Scientist: The target is the calponin-homology domain of rat filamin-C: QTPKQRLLGWIQNKVPQLPITNFNRDWQDGKALGALVDNCAPGLCPDWEAWDPNQPVQNAREAMQQADDWLGVPQVIAPEEIVDPNVDEHSVMTYLSQFPKAKL
The starting nanobody, numbered sequentially along its chain, is: QVQLVESGGGSVQAGGSLRLSCAASGYSISTSPMAWFRQAPGKGDERVAVILPLISSTNYADSVKGRFTISQDNAKNTVYLQMNSLKPEDTALYYCASLYKFPGEPLKENWGQGTQVTVSS

A model of the two together, with the target as the first chain:
């Protein structure tokens, strides 16, 4: 099992509410980030389901800032980058790979 | 009225201990993420300790691991920071923050004004 497959499997177990299958398209509205953050630590992004998918940068910024402030997940990419359709999926994986080892 | 009030700061010699308190009013801390931050002169804010009560998790900055302990007393609606083996570099304004949400309202942040800790060599 590859590192990509392990990370995806961990995320899928963590976020059962969303059908996450990749490290680009499924993250581009910022709501999967909010879901991941709140499921790791309930209360950090409690309204993520109601977040507007047409506000992707705002959503990503909120989720990433909360993960930084409360879980110690450094923002190794910008919110604008993670929601960009041209994002390098390895950059997204580098950021997300920090969550399994975050201070939970 | 939602409020956080810190206390317990003061001056202490290196190697000493202090216990900070963060008393919350207007909401229950039993389910709220709570954190201690510090701001030293000329430095940005540092997250020192976090408590996530819903998952029974505590986390610490590497600079304070093994020396500081965050805890809470739900009956007193208060979060504590026990600081042992204090060093001069721990000198800072220490303040607490929480997240809370009332039904039908957006998530809100609550920040205290801080309590000064000074550690002399």
């Amino acid at each position: 099992q590859t590192p990509k497959q392990r990370l995806l499997g961990w995320i899928q177990n963590k976020v059962p509410q969303l059908p996450i299958t990749n490290f680009n398209r499924d993250w581009q509205d910022g709501k999967a980030l909010g879901a991941l953050v709140d499921n790791c630590a309930p209360g950090l992004c409690p309204d993520w389901e109601a977040w507007d998918p047409n506000q992707p940068v705002q959503n990503a910024r909120e989720a990433m800032q909360q993960a930084d402030d409360w879980l110690g997940v450094p923002q190794v990419i910008a919110p604008e980058e993670i929601v960009d359709p041209n994002v390098d999926e390895h950059s997204v994986m580098t950021y997300l790979s920090q969550f399994p080892k975050a201070k939970l | 009225q939602v409020q956080l009030v810190e206390s317990g700061g003061g001056s202490v010699q290196a190697g000493g201990s202090l216990r900070l308190s963060c008393a919350a009013s207007g909401y229950s801390i039993s389910t709220s993420p709570m954190a201690w931050f510090r701001q030293a002169p000329g430095k940005g804010d540092e997250r020192v300790a976090v408590i996530l009560p819903l998952i029974s998790s505590t986390n610490y900055a590497d600079s304070v691991k093994g020396r500081f302990t965050i805890s809470q007393d739900n009956a007193k609606n208060t979060v504590y920071l026990q600081m042992n083996s204090l060093k001069p570099e721990d000198t800072a304004l220490y303040y607490c923050a929480s997240l809370y949400k009332f039904p039908g309202e957006p998530l809100k942040e609550n920040w205290g004004q801080g309590t000064q800790v000074t550690v002399s060599s």
All structures and binding outcomes here are computed predictions, not measurements.

Tell me whether the nanobody's Ser57Asn mutant gains or loses affinity.

Colleague: It is predicted to lose affinity. Ser57, in CDR2, rests against the target's Leu104, and with asparagine no reliable binding pose emerges. A polar amide may suit that leucine poorly.

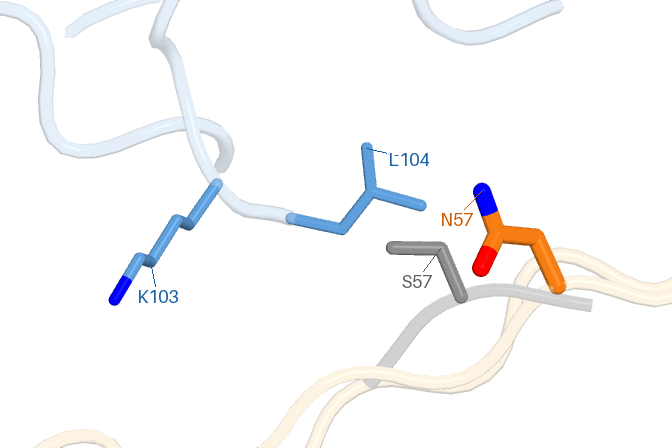
Ser57Asn near Lys103 and Leu104, with the old side chain gray, the new one orange and target residues blue. Dashes in these pictures mark polar contacts in a single prediction; the description keeps to bonds found in a majority of the models.

Scientist: Classify Ile55Gly with Ser57Ala: enhancing, neutral or detrimental?

Colleague: Detrimental, by prediction. These CDR2 residues lie against the target's Pro42 and Leu104, respectively, and the mutant has no dependable pose. Trimming them plausibly removes packing, though their effects can't be separated.

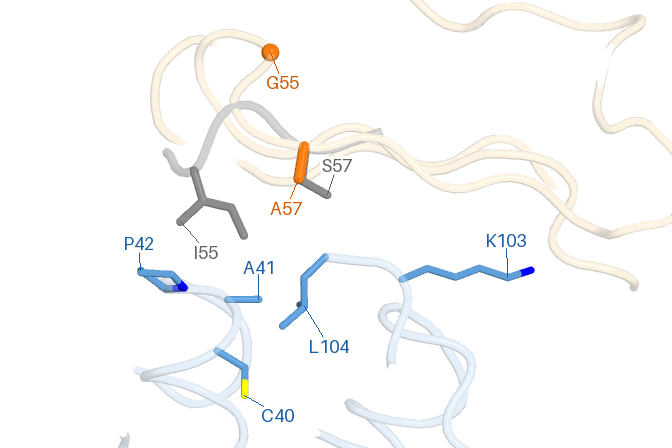
Ile55Gly and Ser57Ala, overlaid on the parent pose near target Pro42 and Leu104.

Scientist: Briefly: Leu52Gln plus Ile55Thr, and binding?

Colleague: They impair predicted binding. In CDR2, Leu52 grazes the target's Ala41 and Leu71, while Ile55 meets its Pro42. The placement becomes uncertain, perhaps because polar groups now face a nonpolar patch.

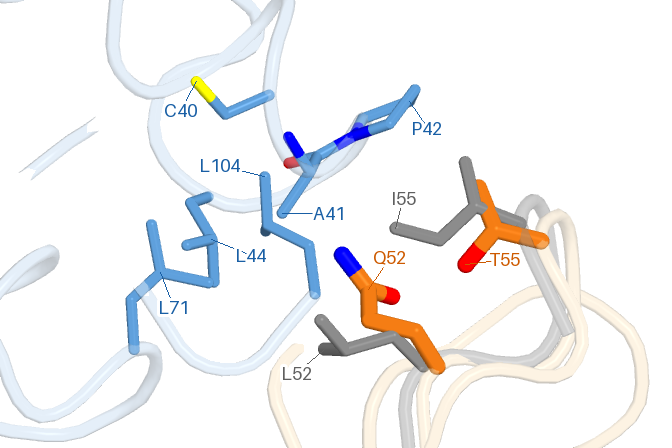
Leu52Gln and Ile55Thr, overlaid on the parent pose near target Ala41, Pro42 and Leu71.

Scientist: State whether Leu99Phe with Glu109Ala is favourable or unfavourable.

Colleague: Strongly unfavourable in the model. In CDR3, Leu99 nestles against the target's Leu44 and Trp70, while Glu109 only brushes its Gln66. No convincing pose remains, and this pair alone can't show which mutation matters.

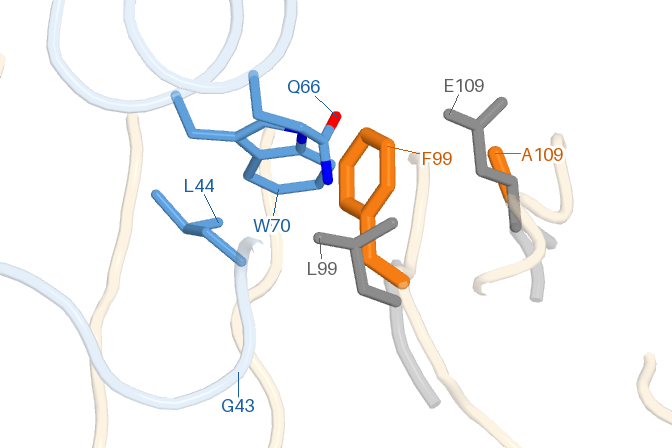
Leu99Phe and Glu109Ala, overlaid on the parent pose near target Leu44, Gln66 and Trp70.

Scientist: Does Val50Ile gain or lose affinity?

Colleague: It gains predicted affinity and becomes the parent sequence. Either side chain at this CDR2 position packs against the target's Trp70. The nanobody's framework Arg47 loses a hydrogen bond to the target's Asp68 backbone and its packing against Asp69, so the contacts don't explain the gain.

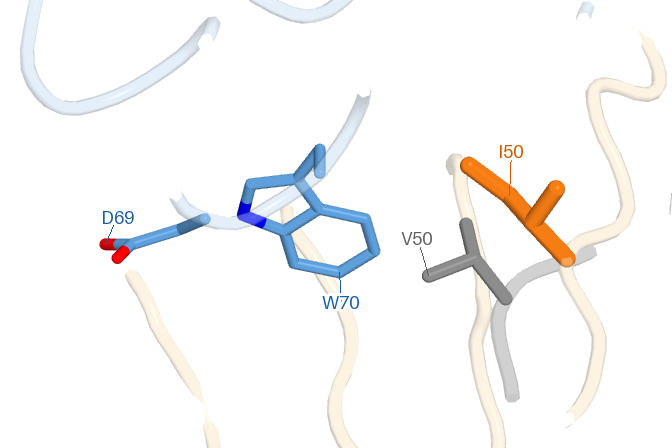
Val50Ile beside target Asp69 and Trp70.

Scientist: How would you classify Asn59Arg with Leu99Asn?

Colleague: As highly detrimental to modelled affinity. In CDR2, Asn59 touches the target's Lys103 and Leu104 and hydrogen-bonds to the latter's backbone; arginine bonds to the target's Cys40 backbone instead. Asn99 keeps the target's Trp70 and bonds to its Gln66, but gives up Leu44. The nanobody's Asp62 also loses a salt bridge to target Lys103. The new hydrogen bonds apparently can't cover these losses.

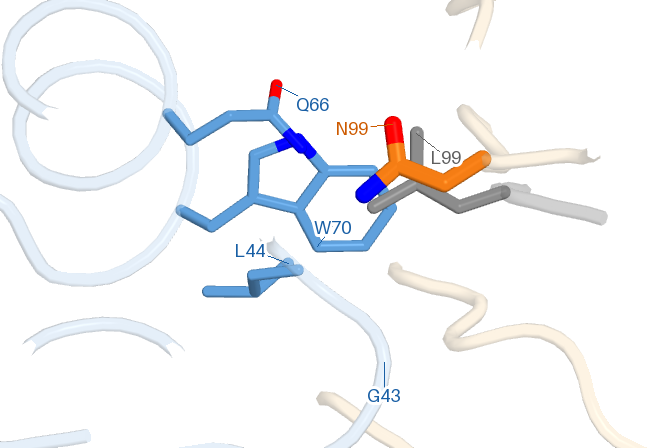
Leu99Asn among target Leu44, Gln66 and Trp70.

Scientist: Briefly, what do Ile55Val and Leu107Ile do to binding?

Colleague: They are expected to impair it. Val55 still meets the target's Pro42, and Ile107, in CDR3, still meets its Pro46. Elsewhere, the nanobody's Ile50 picks up target Leu104, while its Pro33, in CDR1, leaves target Trp70. Altered shape may shift the fit, but the cause is unclear.

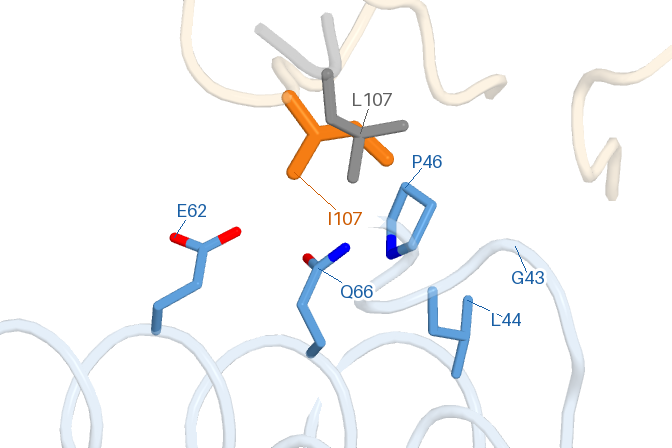
Leu107Ile near target Leu44 and Pro46.

Scientist: Is Ile55Val with Ser98Asp favourable or unfavourable?

Colleague: The prediction is very unfavourable, with no trustworthy pose. Ile55 normally contacts the target's Pro42, and Ser98, in CDR3, skims its Trp70. A charge beside that ring could be costly, though aspartate isn't tested alone.

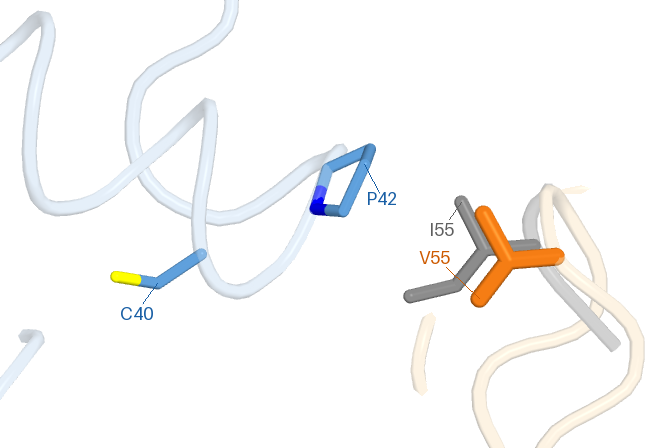
Ile55Val, overlaid on the parent pose near target Cys40 and Pro42.

Scientist: Tell me whether Leu99Gln with Glu109Gln gains or loses affinity.

Colleague: It loses much of its predicted affinity and has no settled pose. Glu109 sits near the target's like-charged Asp69, so neutralising it might help, but Leu99's nonpolar packing on the target's Leu44 and Trp70 probably matters more.

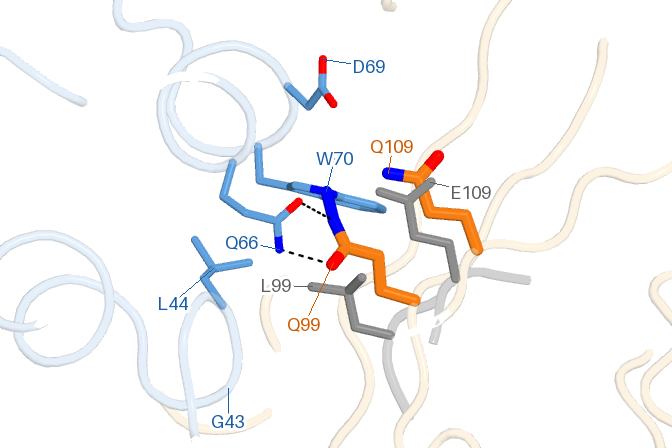
Leu99Gln and Glu109Gln near target Leu44, Asp69 and Trp70.

Scientist: Classify Leu99Phe alone.

Colleague: Severely detrimental, as computed. Leucine fits against the target's Leu44 and Trp70, whereas phenylalanine leaves the binding pose in doubt. Both are hydrophobic, so the site seems to select for size and shape too.

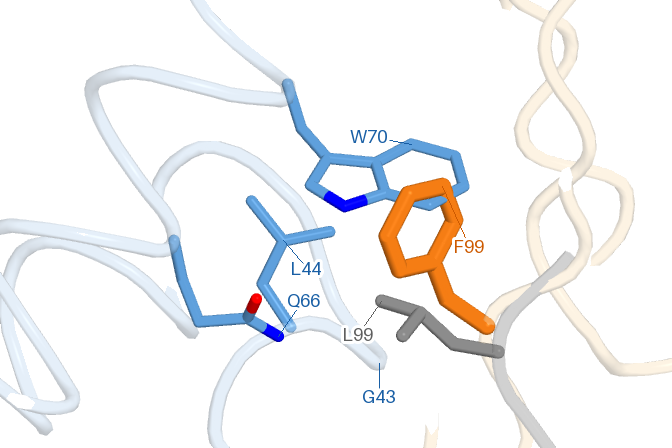
Leu99Phe, overlaid on the parent pose near target Leu44 and Trp70.

Scientist: Briefly: Lys101Leu and binding?

Colleague: It sharply impairs modelled binding. Lys101, in CDR3, lies along the target's Pro46 and forms a salt bridge with its Asp47. Leucine can't pair with that carboxylate, which likely explains why no clear pose survives.

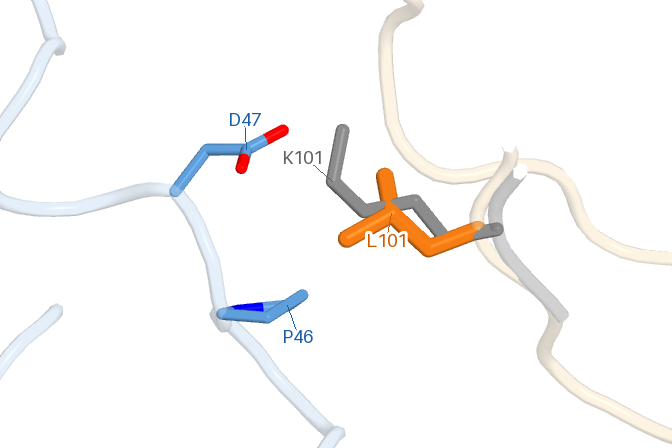
Lys101Leu beside target Pro46 and Asp47.

Scientist: State whether Leu52Gln alone is favourable or unfavourable.

Colleague: Markedly unfavourable, the model says. In this parent sequence, Leu52 presses on the target's Ala41, and glutamine yields no credible pose. Even this modest contact appears to need nonpolar character.

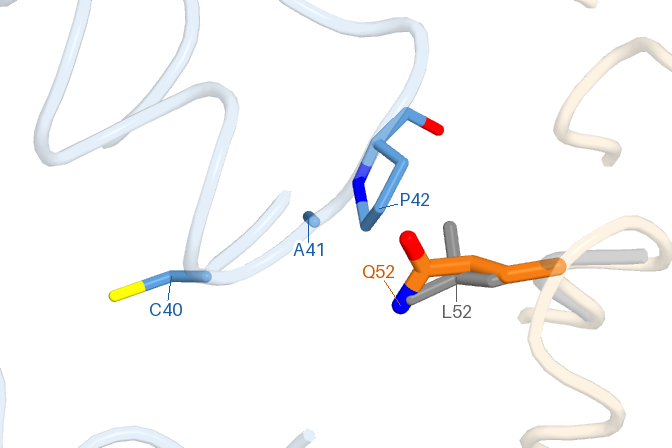
Leu52Gln, overlaid on the parent pose near target Cys40, Ala41 and Pro42.

Scientist: Does Thr58Arg with Ser98Tyr gain or lose affinity?

Colleague: A large loss is predicted, with no reliable placement. Thr58, in CDR2, just reaches the target's Leu104, and Ser98 just reaches its Trp70. Both replacements are bulkier, so crowding is possible, but such faint contacts explain little.

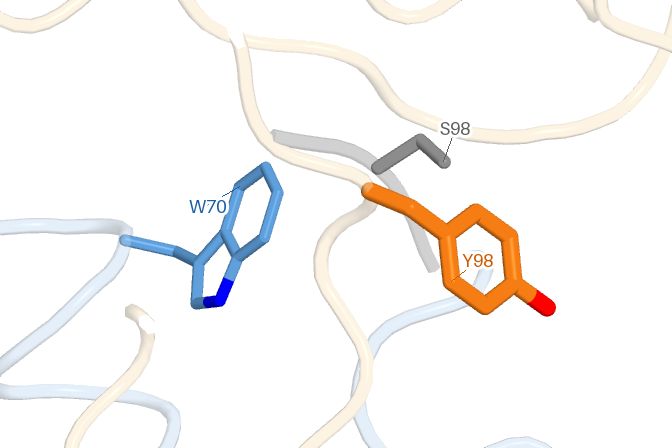
Ser98Tyr, overlaid on the parent pose beside target Trp70.

Scientist: Is Ala97Val with Glu109Arg enhancing, neutral or detrimental?

Colleague: Enhancing, by prediction, and both join the parent sequence. Glu109 faces the target's negative Asp69, whereas arginine forms a salt bridge with its Glu62 and a hydrogen bond with its Gln66. Val97, in CDR3, touches the target's Trp70 more lightly than alanine does. Nearby, the nanobody's Ile55 gains target Ala41 as its Leu52 loses it. Reversing the charge beside an acidic surface is an appealing explanation, but neither mutation is isolated.

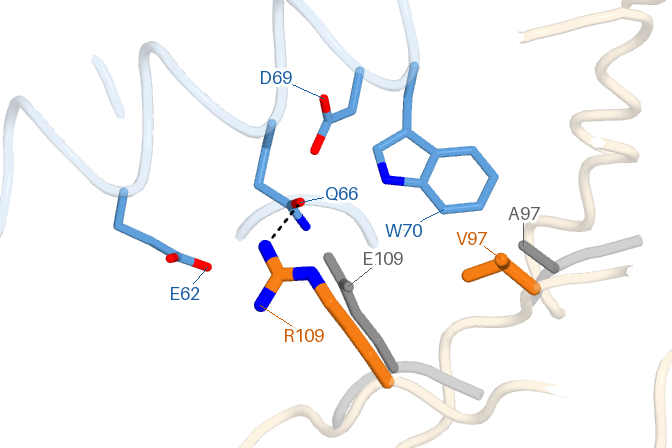
Glu109Arg and Ala97Val near target Glu62, Gln66, Asp69 and Trp70.

Scientist: In short, how do Ser57Arg and Lys101Glu affect binding?

Colleague: They badly impair predicted binding, leaving no dependable pose. Ser57 contacts the target's Leu104, and Lys101 pairs with its Asp47. Glutamate would turn that attraction into repulsion, though Arg57 may also contribute.

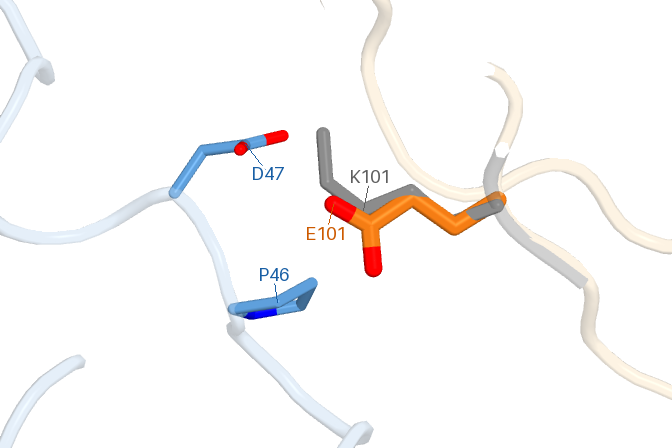
Lys101Glu, overlaid on the parent pose near target Pro46 and Asp47.

Scientist: Favourable or unfavourable: Ile50Val with Ser57Trp?

Colleague: Favourable in the model, making this the parent sequence. Position 50 returns to valine and stays against the target's Trp70. Where Ser57 meets only the target's Leu104, tryptophan also covers its Leu71 and hydrogen-bonds to its Ala102 backbone. Since isoleucine outperforms valine earlier, the large ring is the likelier source of the gain.

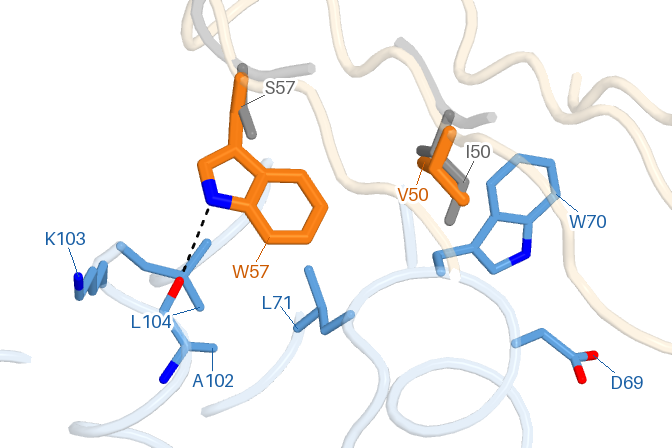
Ser57Trp and Ile50Val near target Trp70, Leu71, Ala102 and Leu104.

Scientist: Tell me whether Ala35Gly with Leu99Tyr gains or loses affinity.

Colleague: Predicted affinity falls steeply. Ala35, in CDR1, packs against the target's Trp70, which glycine hardly reaches. Tyr99 keeps the target's Leu44 and Trp70 and adds its Gln66, while the nanobody's Arg47 leaves target Asp69. The missing methyl or an ill-fitting ring could be responsible.

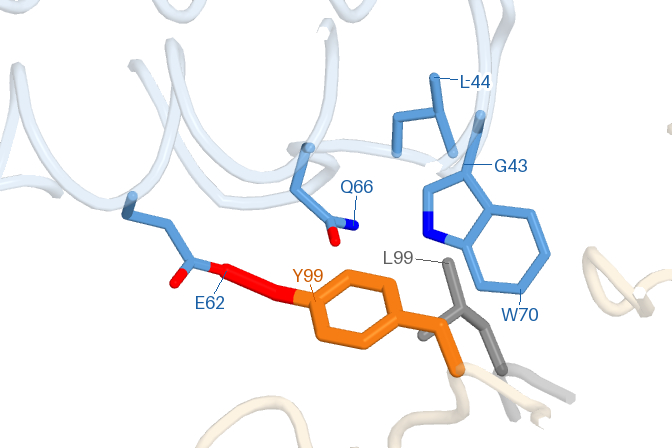
Leu99Tyr among target Leu44, Gln66 and Trp70.

Scientist: Classify Leu52Met with Ile55Gly.

Colleague: Strongly detrimental to computed binding, with no well-defined pose. Leu52 lightly touches the target's Ala41, Trp70 and Leu71, and Ile55 sits on that same Ala41. Glycine removes a side chain there, and flexible methionine may not compensate.

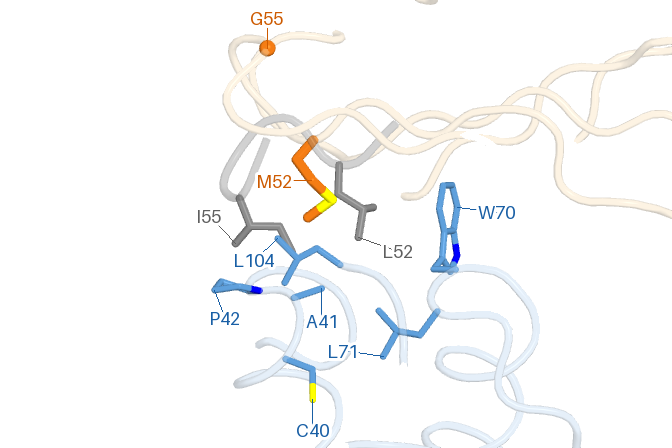
Leu52Met and Ile55Gly, overlaid on the parent pose near target Ala41, Trp70 and Leu71.

Scientist: Briefly: Trp57Glu and binding?

Colleague: It impairs predicted binding. Tryptophan covers the target's Leu71 and Leu104 and bonds to its Ala102 backbone, while glutamate makes no lasting contact. This supports the idea that the site rewards a broad nonpolar surface with a hydrogen-bond donor.

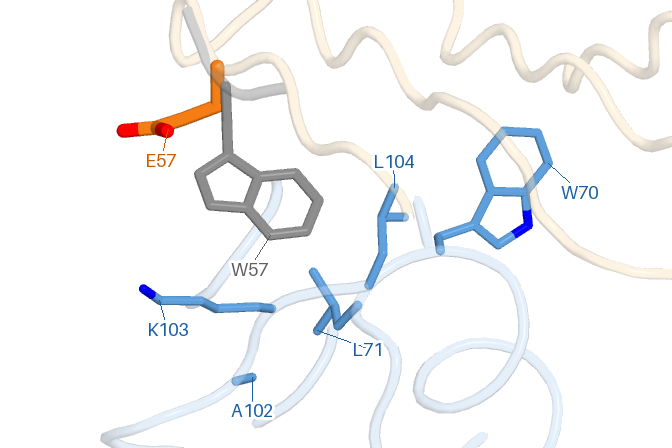
Trp57Glu near target Leu71, Ala102 and Leu104.

Scientist: Which design comes out best overall?

Colleague: The one carrying Ser57Trp, Ala97Val and Glu109Arg, which is predicted to bind far better than the starting nanobody, with a confidently modelled interface: QVQLVESGGGSVQAGGSLRLSCAASGYSISTSPMAWFRQAPGKGDERVAVILPLISWTNYADSVKGRFTISQDNAKNTVYLQMNSLKPEDTALYYCVSLYKFPGEPLKRNWGQGTQVTVSS

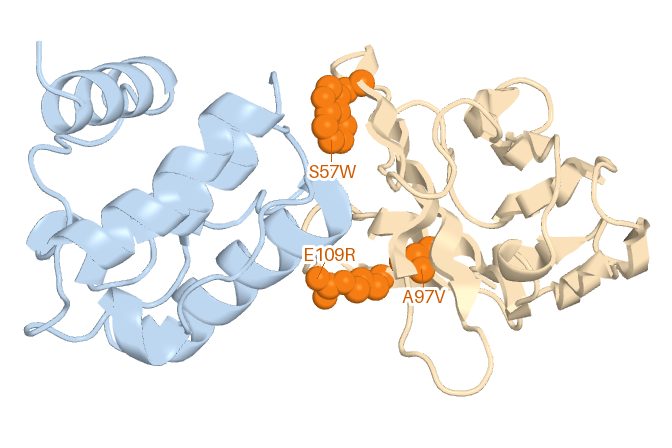
The final complex, with the target pale blue, the nanobody pale orange and side chains that differ from the start as orange spheres.

Scientist: What does this target want from a binder?

Colleague: The predictions favour nonpolar packing around the target's Trp70, supplied by the nanobody's Pro33, Ala35, Val50, Val97 and Leu99. Position 99 looks especially particular, since every mutant replacing its leucine fares much worse. In CDR2, they favour tryptophan at 57 against the target's Leu71 and Leu104, and keeping Leu52, Leu54 and Ile55 by its Ala41 and Pro42. The nanobody's Leu107 covers target Pro46.

Around that core, they favour positive side chains facing the target's acidic surface: Lys101 pairs with target Asp47, framework Arg47 with target Asp68, and Arg109 bonds to target Gln66, though its salt bridge to Glu62 is absent from the final model.

They disfavour polar or aromatic replacements at nanobody position 99, glutamine at 52, asparagine or glutamate at 57, and losing the positive charge at 101. Shrinking Ile55 or replacing Ser98 also looks risky, though that evidence comes only from paired mutations.